Side-chain replacements in a nanobody directed at a Chloroflexota ACT domain-containing protein

The surface covered by the binder comprised one face of a helix, a neighbouring strand and the loop joining them, on an ACT domain-containing protein from unclassified Chloroflexota. All structures and effects on binding described here came from computation, not experiment.

Target sequence: MAEVDDWITVAIIPPWGPNTIQRLWSKLNDAGIESSTYLDQETGRVLLRVHASEVRRAQEIAAQVGP

Starting nanobody (VHH), numbered sequentially along the chain: QVQLVESGGGLVQAGGSLRLSCAVSGRTFYLLTFGWFRQAPGKEREFVAGIGWDGGTTYVADSAKGRFTISRDNAKNSVYLQMDSLKPEDTALYYCAASTIFSPRRYREADLYQYWGQGTQVTVSS

Backbone model:
Amino acid sequence: MAEVDDWITVAIIPPWGPNTIQRLWSKLNDAGIESSTYLDQETGRVLLRVHASEVRRAQEIAAQVGP
Amino acid sequence: QVQLVESGGGLVQAGGSLRLSCAVSGRTFYLLTFGWFRQAPGKEREFVAGIGWDGGTTYVADSAKGRFTISRDNAKNSVYLQMDSLKPEDTALYYCAASTIFSPRRYREADLYQYWGQGTQVTVSS
Repeated sequence: MAEVDDWITVAIIPPWGPNTIQRLWSKLNDAGIESSTYLDQETGRVLLRVHASEVRRAQEIAAQVGP
Repeated sequence: QVQLVESGGGLVQAGGSLRLSCAVSGRTFYLLTFGWFRQAPGKEREFVAGIGWDGGTTYVADSAKGRFTISRDNAKNSVYLQMDSLKPEDTALYYCAASTIFSPRRYREADLYQYWGQGTQVTVSS
């Protein structure tokens, strides 16, 4: 059973807006990939994460969308 | 840290409408996905509707399709459930729930949601 703490960061979201996260997240959702957001309190950055088993697929999708 | 407070419940006649609101505290509203769940006496809690981070992706349970609409307002840190054409079987305690996880497969699962309100009662009389 996959655990929720098995999350691997696949994108770091720019601080000026959620627009990029929404495009990437929508494509991950269309591909059936569950995703999570995490606010890193130390840096103030938002991390978009997927399960370890989905990292390769998520990275390919992220490359298509771009930062 | 994240707190959810539902409002807008009440007594309404069949065929009527209600709008439920969920006020969300905290600075991370825009990072959350939301769902509405309901629980009638003697029944298990069930998924009603869910909404993604941008409000563009929504899900509605088959029992509520065409009648209920979920929405979010990022400026007001609020989530809404517009309920039209209400039926007596819609009578339940309605919960707002939030998650940092967006899942195309598990959005109906209560365990996906980390934060819950205390609920608002909706009673539909015949």

Binder L31, T100 and F102 used their backbones to hydrogen-bond to the target strand at T37 and S35. Binder W53, D54 and F102 gathered around W25 of the target helix, while binder residues 103 to 106 engaged the target loop from G32 to E34. Each candidate was made from and compared with the best design so far, termed the reference.

1. Were the binder to take on G52F, the predicted result would be essentially no change in binding. The CDR2 glycine had only grazed target W25. Phenylalanine reached target N29, but binder L31 lost its packing against target T37, possibly offsetting the gain. The replacement was not kept.

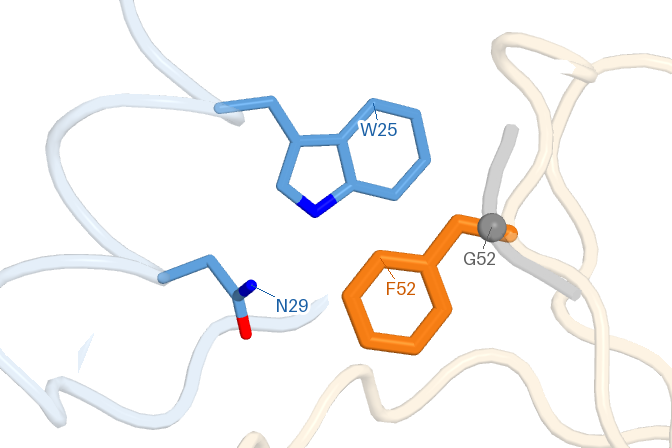
G52F is shown with the old side chain in gray, the new one in orange and target W25 and N29 in blue. Here and below, any dashes link polar atoms that lie close in one sampled model; some don't hold up in repeat predictions, and the text doesn't count them.

2. Predicted affinity for the F102W candidate stayed about the same. In CDR3, phenylalanine had rested against target W25 and N29. Tryptophan gave up the former contact and added a hydrogen bond to the latter, while the backbone bond to target S35 persisted. The reference was unchanged.

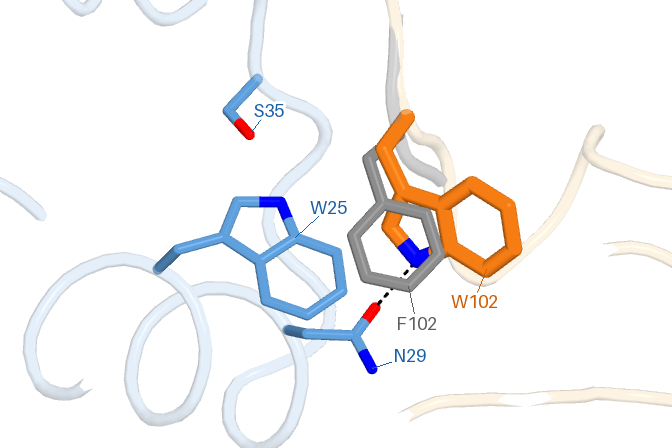
F102W is shown with target W25, N29 and S35.

3. The F102V candidate was modelled to bind about as strongly as the reference and was not adopted. Valine lost contact with target N29 but still met target W25 and kept the backbone bond to S35, suggesting that an aromatic ring was dispensable here.

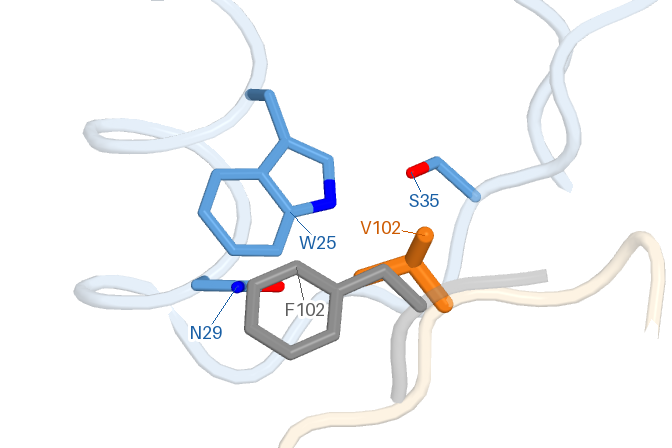
F102V is shown beside target W25, N29 and S35.

4. With T28N/L31W/F102K, the expected result was a loss of binding. In CDR1, N28 lay closer against target L39 than threonine had, and W31 added target I13 and I21 to the contacts of leucine. K102 retained the partners of phenylalanine. The added contacts did not explain the loss; crowding by tryptophan or partial burial of the lysine charge was possible, but neither was isolated. All three were discarded.

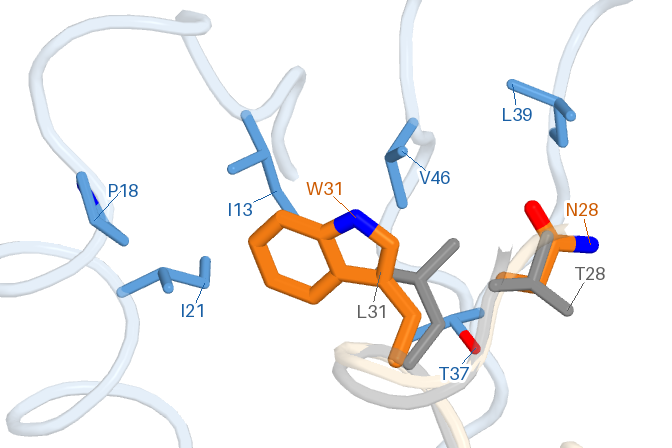
L31W and T28N are shown with target I13, P18, I21, T37, L39 and V46.

5. Predicted affinity for G52D/S103D/R105L fell sharply, and the candidate was dropped. In CDR3, S103 had hydrogen-bonded to target E34 and R105 to the backbone of target G32; afterwards the binder could not be placed reliably. Adding two carboxylates and removing an arginine may have disfavoured the approach to acidic target E34, although individual contributions were unresolved.

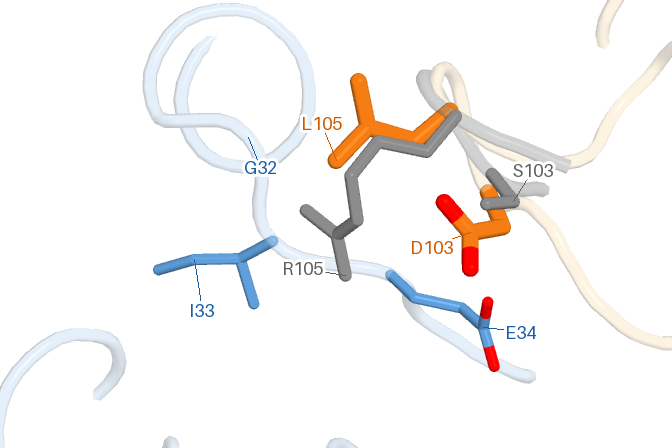
S103D and R105L are shown with target G32, I33 and E34, with the candidate laid onto the earlier design's pose.

6. The T33N candidate was computed to bind more strongly than the reference and replaced it. This CDR1 threonine had made no steady target contact, and asparagine only brushed target W25. Binder W53 gained packing against target I13 and binder R105 against target G32, while binder Y59 lost its hydrogen bond to target N29. The benefit was probably indirect, through adjustment of the binding loops.

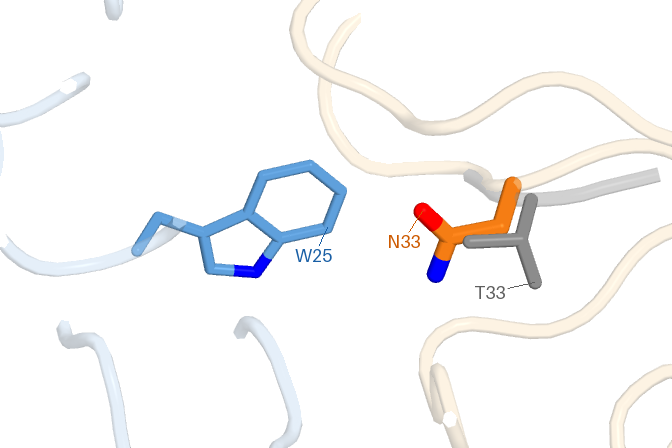
T33N is shown with target W25.

7. Were the binder to acquire P104L, the predicted result would be a large loss of binding. The CDR3 proline had fitted against target N29, G32 and I33, whereas leucine retained only N29. Binder R105 also left target G32, and new contacts elsewhere did not compensate. The rigid proline ring plausibly held CDR3 against the target loop in this pose, and it was retained.

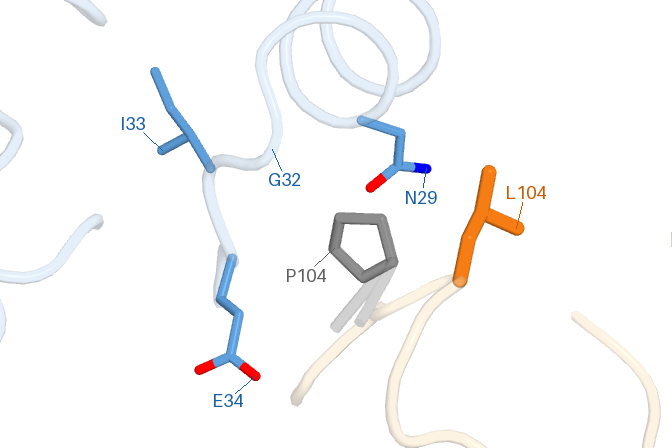
P104L is shown with target N29, G32, I33 and E34.

8. Predicted affinity for S103D dropped steeply. Serine had both touched and hydrogen-bonded to target E34, whereas aspartate yielded no dependable bound arrangement. Exchanging a hydroxyl donor for a carboxylate beside a glutamate probably turned attraction into repulsion. Serine was kept.

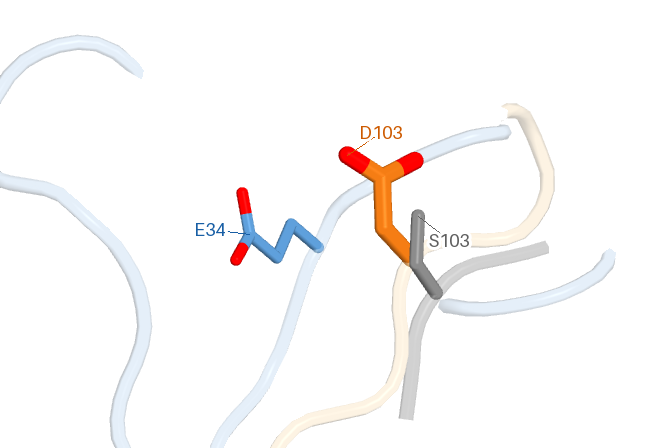
S103D is shown with target E34.

9. The S103T/P104E/R105S candidate was modelled to bind far less strongly than the reference and was set aside. The original residues had covered target N29 and G32 to E34, but no trustworthy complex emerged after their replacement. Although threonine preserved a hydroxyl, its branching, the loss of proline or the more negative charge could each have contributed.

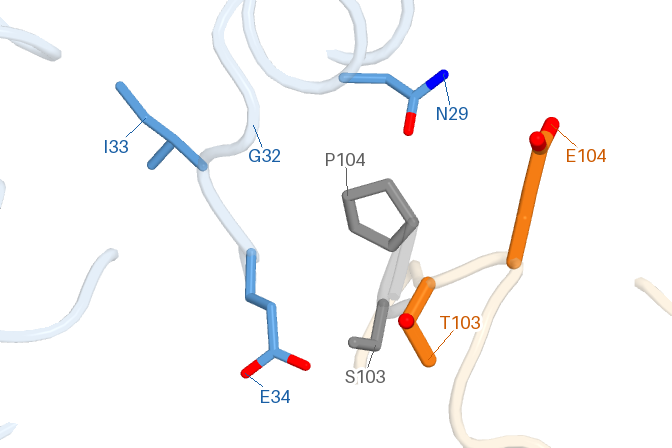
P104E and S103T are shown with target N29, G32, I33 and E34.

10. With D54E, the expected result was an improvement in binding, and it joined T33N in the reference. The CDR2 aspartate had lain against target W25, whereas the longer glutamate merely skimmed target Q22. Binder L31 now reached target W25, binder W53 exchanged target I13 and T37 for Q22 and S26, and binder F102 left target N29. Repacking around the helix seemed a likelier cause than any bond made by glutamate itself.

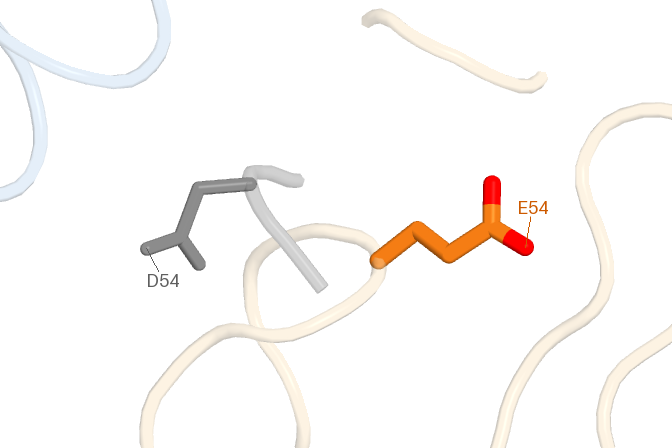
D54E is shown with the old binder laid onto the new pose and no target residue close enough to be drawn.

11. Predicted affinity for P104L, now in the presence of E54, went down markedly. Leucine again kept target N29 and lost G32 and I33. Binder E54 gained a hydrogen bond to target Q22, but the recently acquired helix contacts of binder L31 and W53 disappeared, suggesting effects beyond CDR3. The reference stood.

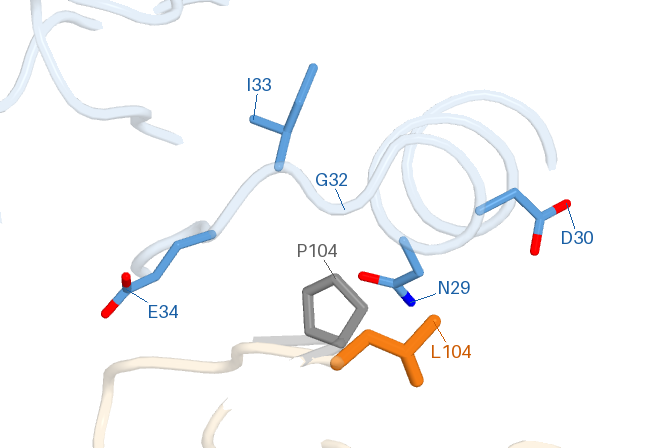
P104L is shown with target N29, D30, G32, I33 and E34.

12. The P104A candidate was computed to bind less strongly than the reference and was not kept. Alanine lost target G32 and I33 just as leucine had, although the penalty was milder. Bulk alone was therefore an unlikely explanation, and the shape or backbone restraint of proline appeared to matter in this setting.

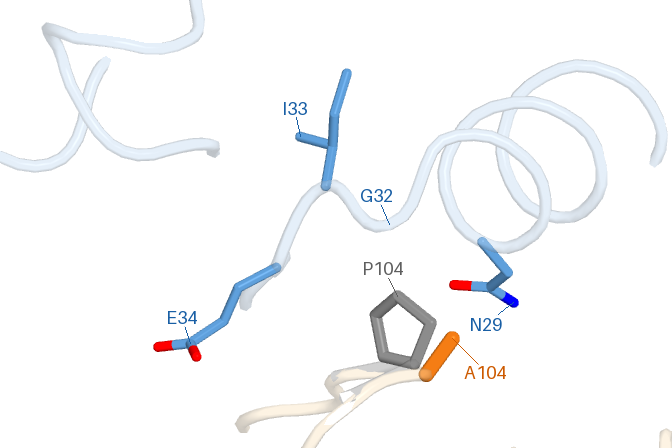
P104A is shown with target N29, G32, I33 and E34.

13. Were the binder to take on S103R, the modelled result would be a severe loss of binding. Arginine formed a salt bridge with target E34 in place of the serine hydrogen bond, but binder R106 lost its own bridge to that glutamate, and binder I101 its packing there. The long side chain apparently displaced existing partners, despite having a complementary charge. Serine remained.

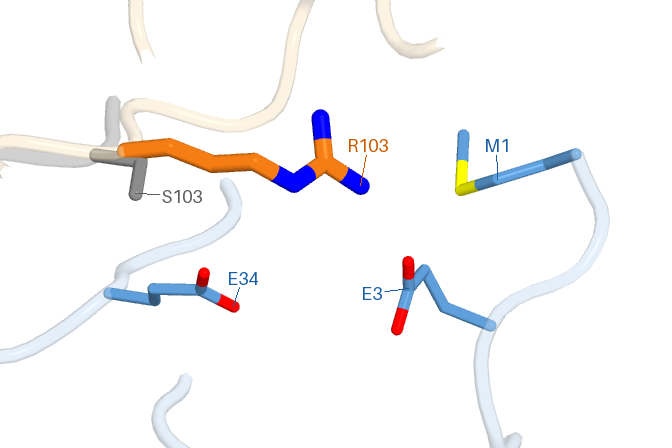
S103R is shown with target M1, E3 and E34.

14. Predicted affinity for L31I/W53L/P104L declined greatly, and none was retained. I31 kept the backbone bond to target T37 but traded packing against target W25 for T37 and L39. W53 had spanned target Q22, W25, S26 and N29, whereas L53 met only W25; L104 again lacked the target loop contacts. Thinner coverage of both helix and loop may have been responsible.

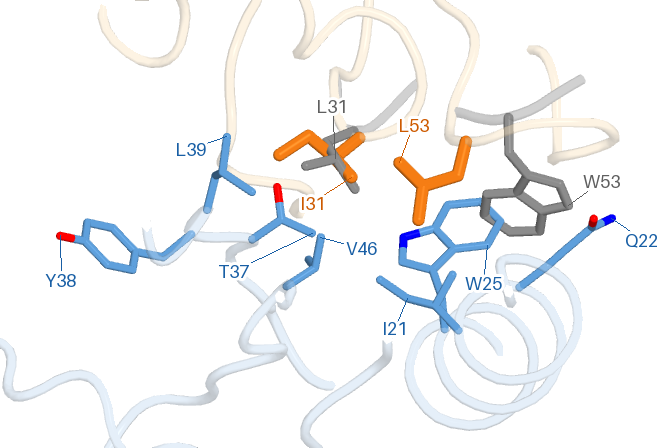
L31I and W53L are shown with target I21, Q22, W25, T37, Y38, L39 and V46.

15. The T28V candidate was expected to bind far less strongly than the reference and was discarded. Threonine had rested on target L39, which the similarly sized valine scarcely reached. Binder L31 also lost target W25, and binder W53 lost target S26. A polar side chain may have helped to shape CDR1, but the contacts did not fully explain so large an effect.

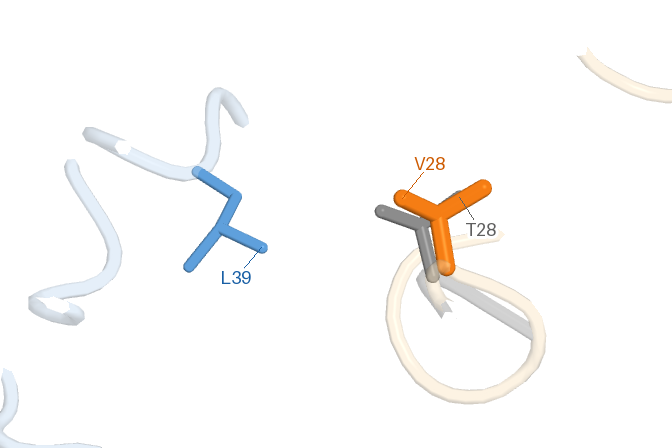
T28V is shown with target L39.

16. With W53L/F102G/P104L, the predicted result was an improvement in binding, and all three entered the reference. The binder shifted on the target. L53 settled against target I21, Q22 and W25, relinquishing S26 and N29. G102 lost target W25 but kept the backbone bond to S35, and L104 only grazed target N29 and G32. Binder E54 and T57 closed onto target W25 as binder L31 left it, and binder R27 hydrogen-bonded to target Q41. Removing the phenyl ring may have permitted a pose that accommodated both leucines.

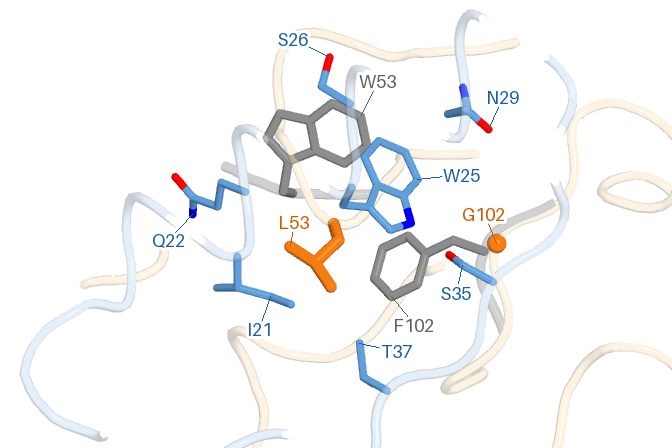
W53L and F102G are shown with target I21, Q22, W25, S26, N29, S35 and T37.

17. Predicted affinity for E54S was roughly unchanged. Serine kept target W25, lost Q22 and hydrogen-bonded to S26, while binder N33 gained packing against target W25. These exchanges appeared to balance, implying that a negative charge was not required here. Glutamate stayed in the reference.

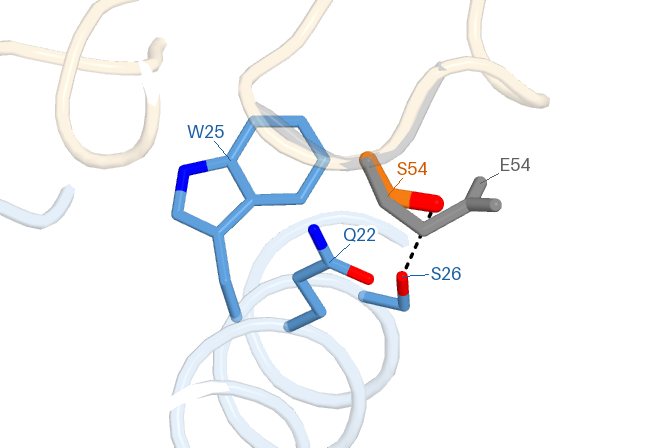
E54S is shown with target Q22, W25 and S26.

18. The G102F candidate was computed to bind far less strongly than the reference, so glycine was kept. The restored ring met target W25 and the backbone bond to S35 survived, but binder E54 and T57 lost target W25, and binder Y59 lost its hydrogen bond to target N29. This reversion isolated the importance of glycine alongside L53 and L104, where the ring presumably obstructed the approach of CDR2 to the helix.

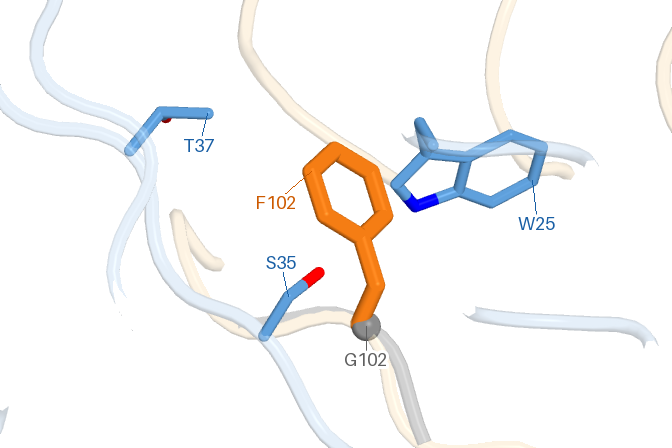
G102F is shown with target W25, S35 and T37.

The best design was candidate 16, which carried T33N/W53L/D54E/F102G/P104L relative to the start. It was predicted to bind far better than the starting nanobody, with a confidently modelled interface.

Final sequence: QVQLVESGGGLVQAGGSLRLSCAVSGRTFYLLNFGWFRQAPGKEREFVAGIGLEGGTTYVADSAKGRFTISRDNAKNSVYLQMDSLKPEDTALYYCAASTIGSLRRYREADLYQYWGQGTQVTVSS

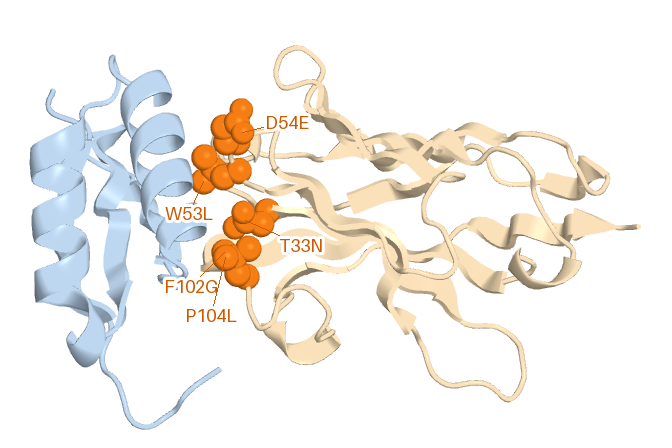
The final complex is shown with the target in pale blue, the binder in pale orange and the side chains differing from the start as orange spheres.

Overall, the predictions favoured a binder anchored to target S35 and T37 through the backbones of positions 31, 100 and 102. On one side, binder T28 and L31 covered target L39 and V46. On the other, target E34 was best served by a small hydrogen-bond donor at binder position 103, with nonpolar I101 and cationic R106 alongside. At the helix, the preferred arrangement brought binder L53, E54 and T57 against target W25 and binder Y59 to target N29. Position 54 also accepted serine, and asparagine was favoured over threonine at 33.

The predictions disfavoured aspartate or arginine at binder position 103, valine at 28, and combinations that made CDR3 more acidic near target E34. Binder positions 53, 102 and 104 were best treated together: with aromatic residues at 53 and 102, proline was preferred at 104, whereas leucines at 53 and 104 were favoured only when accompanied by glycine at 102.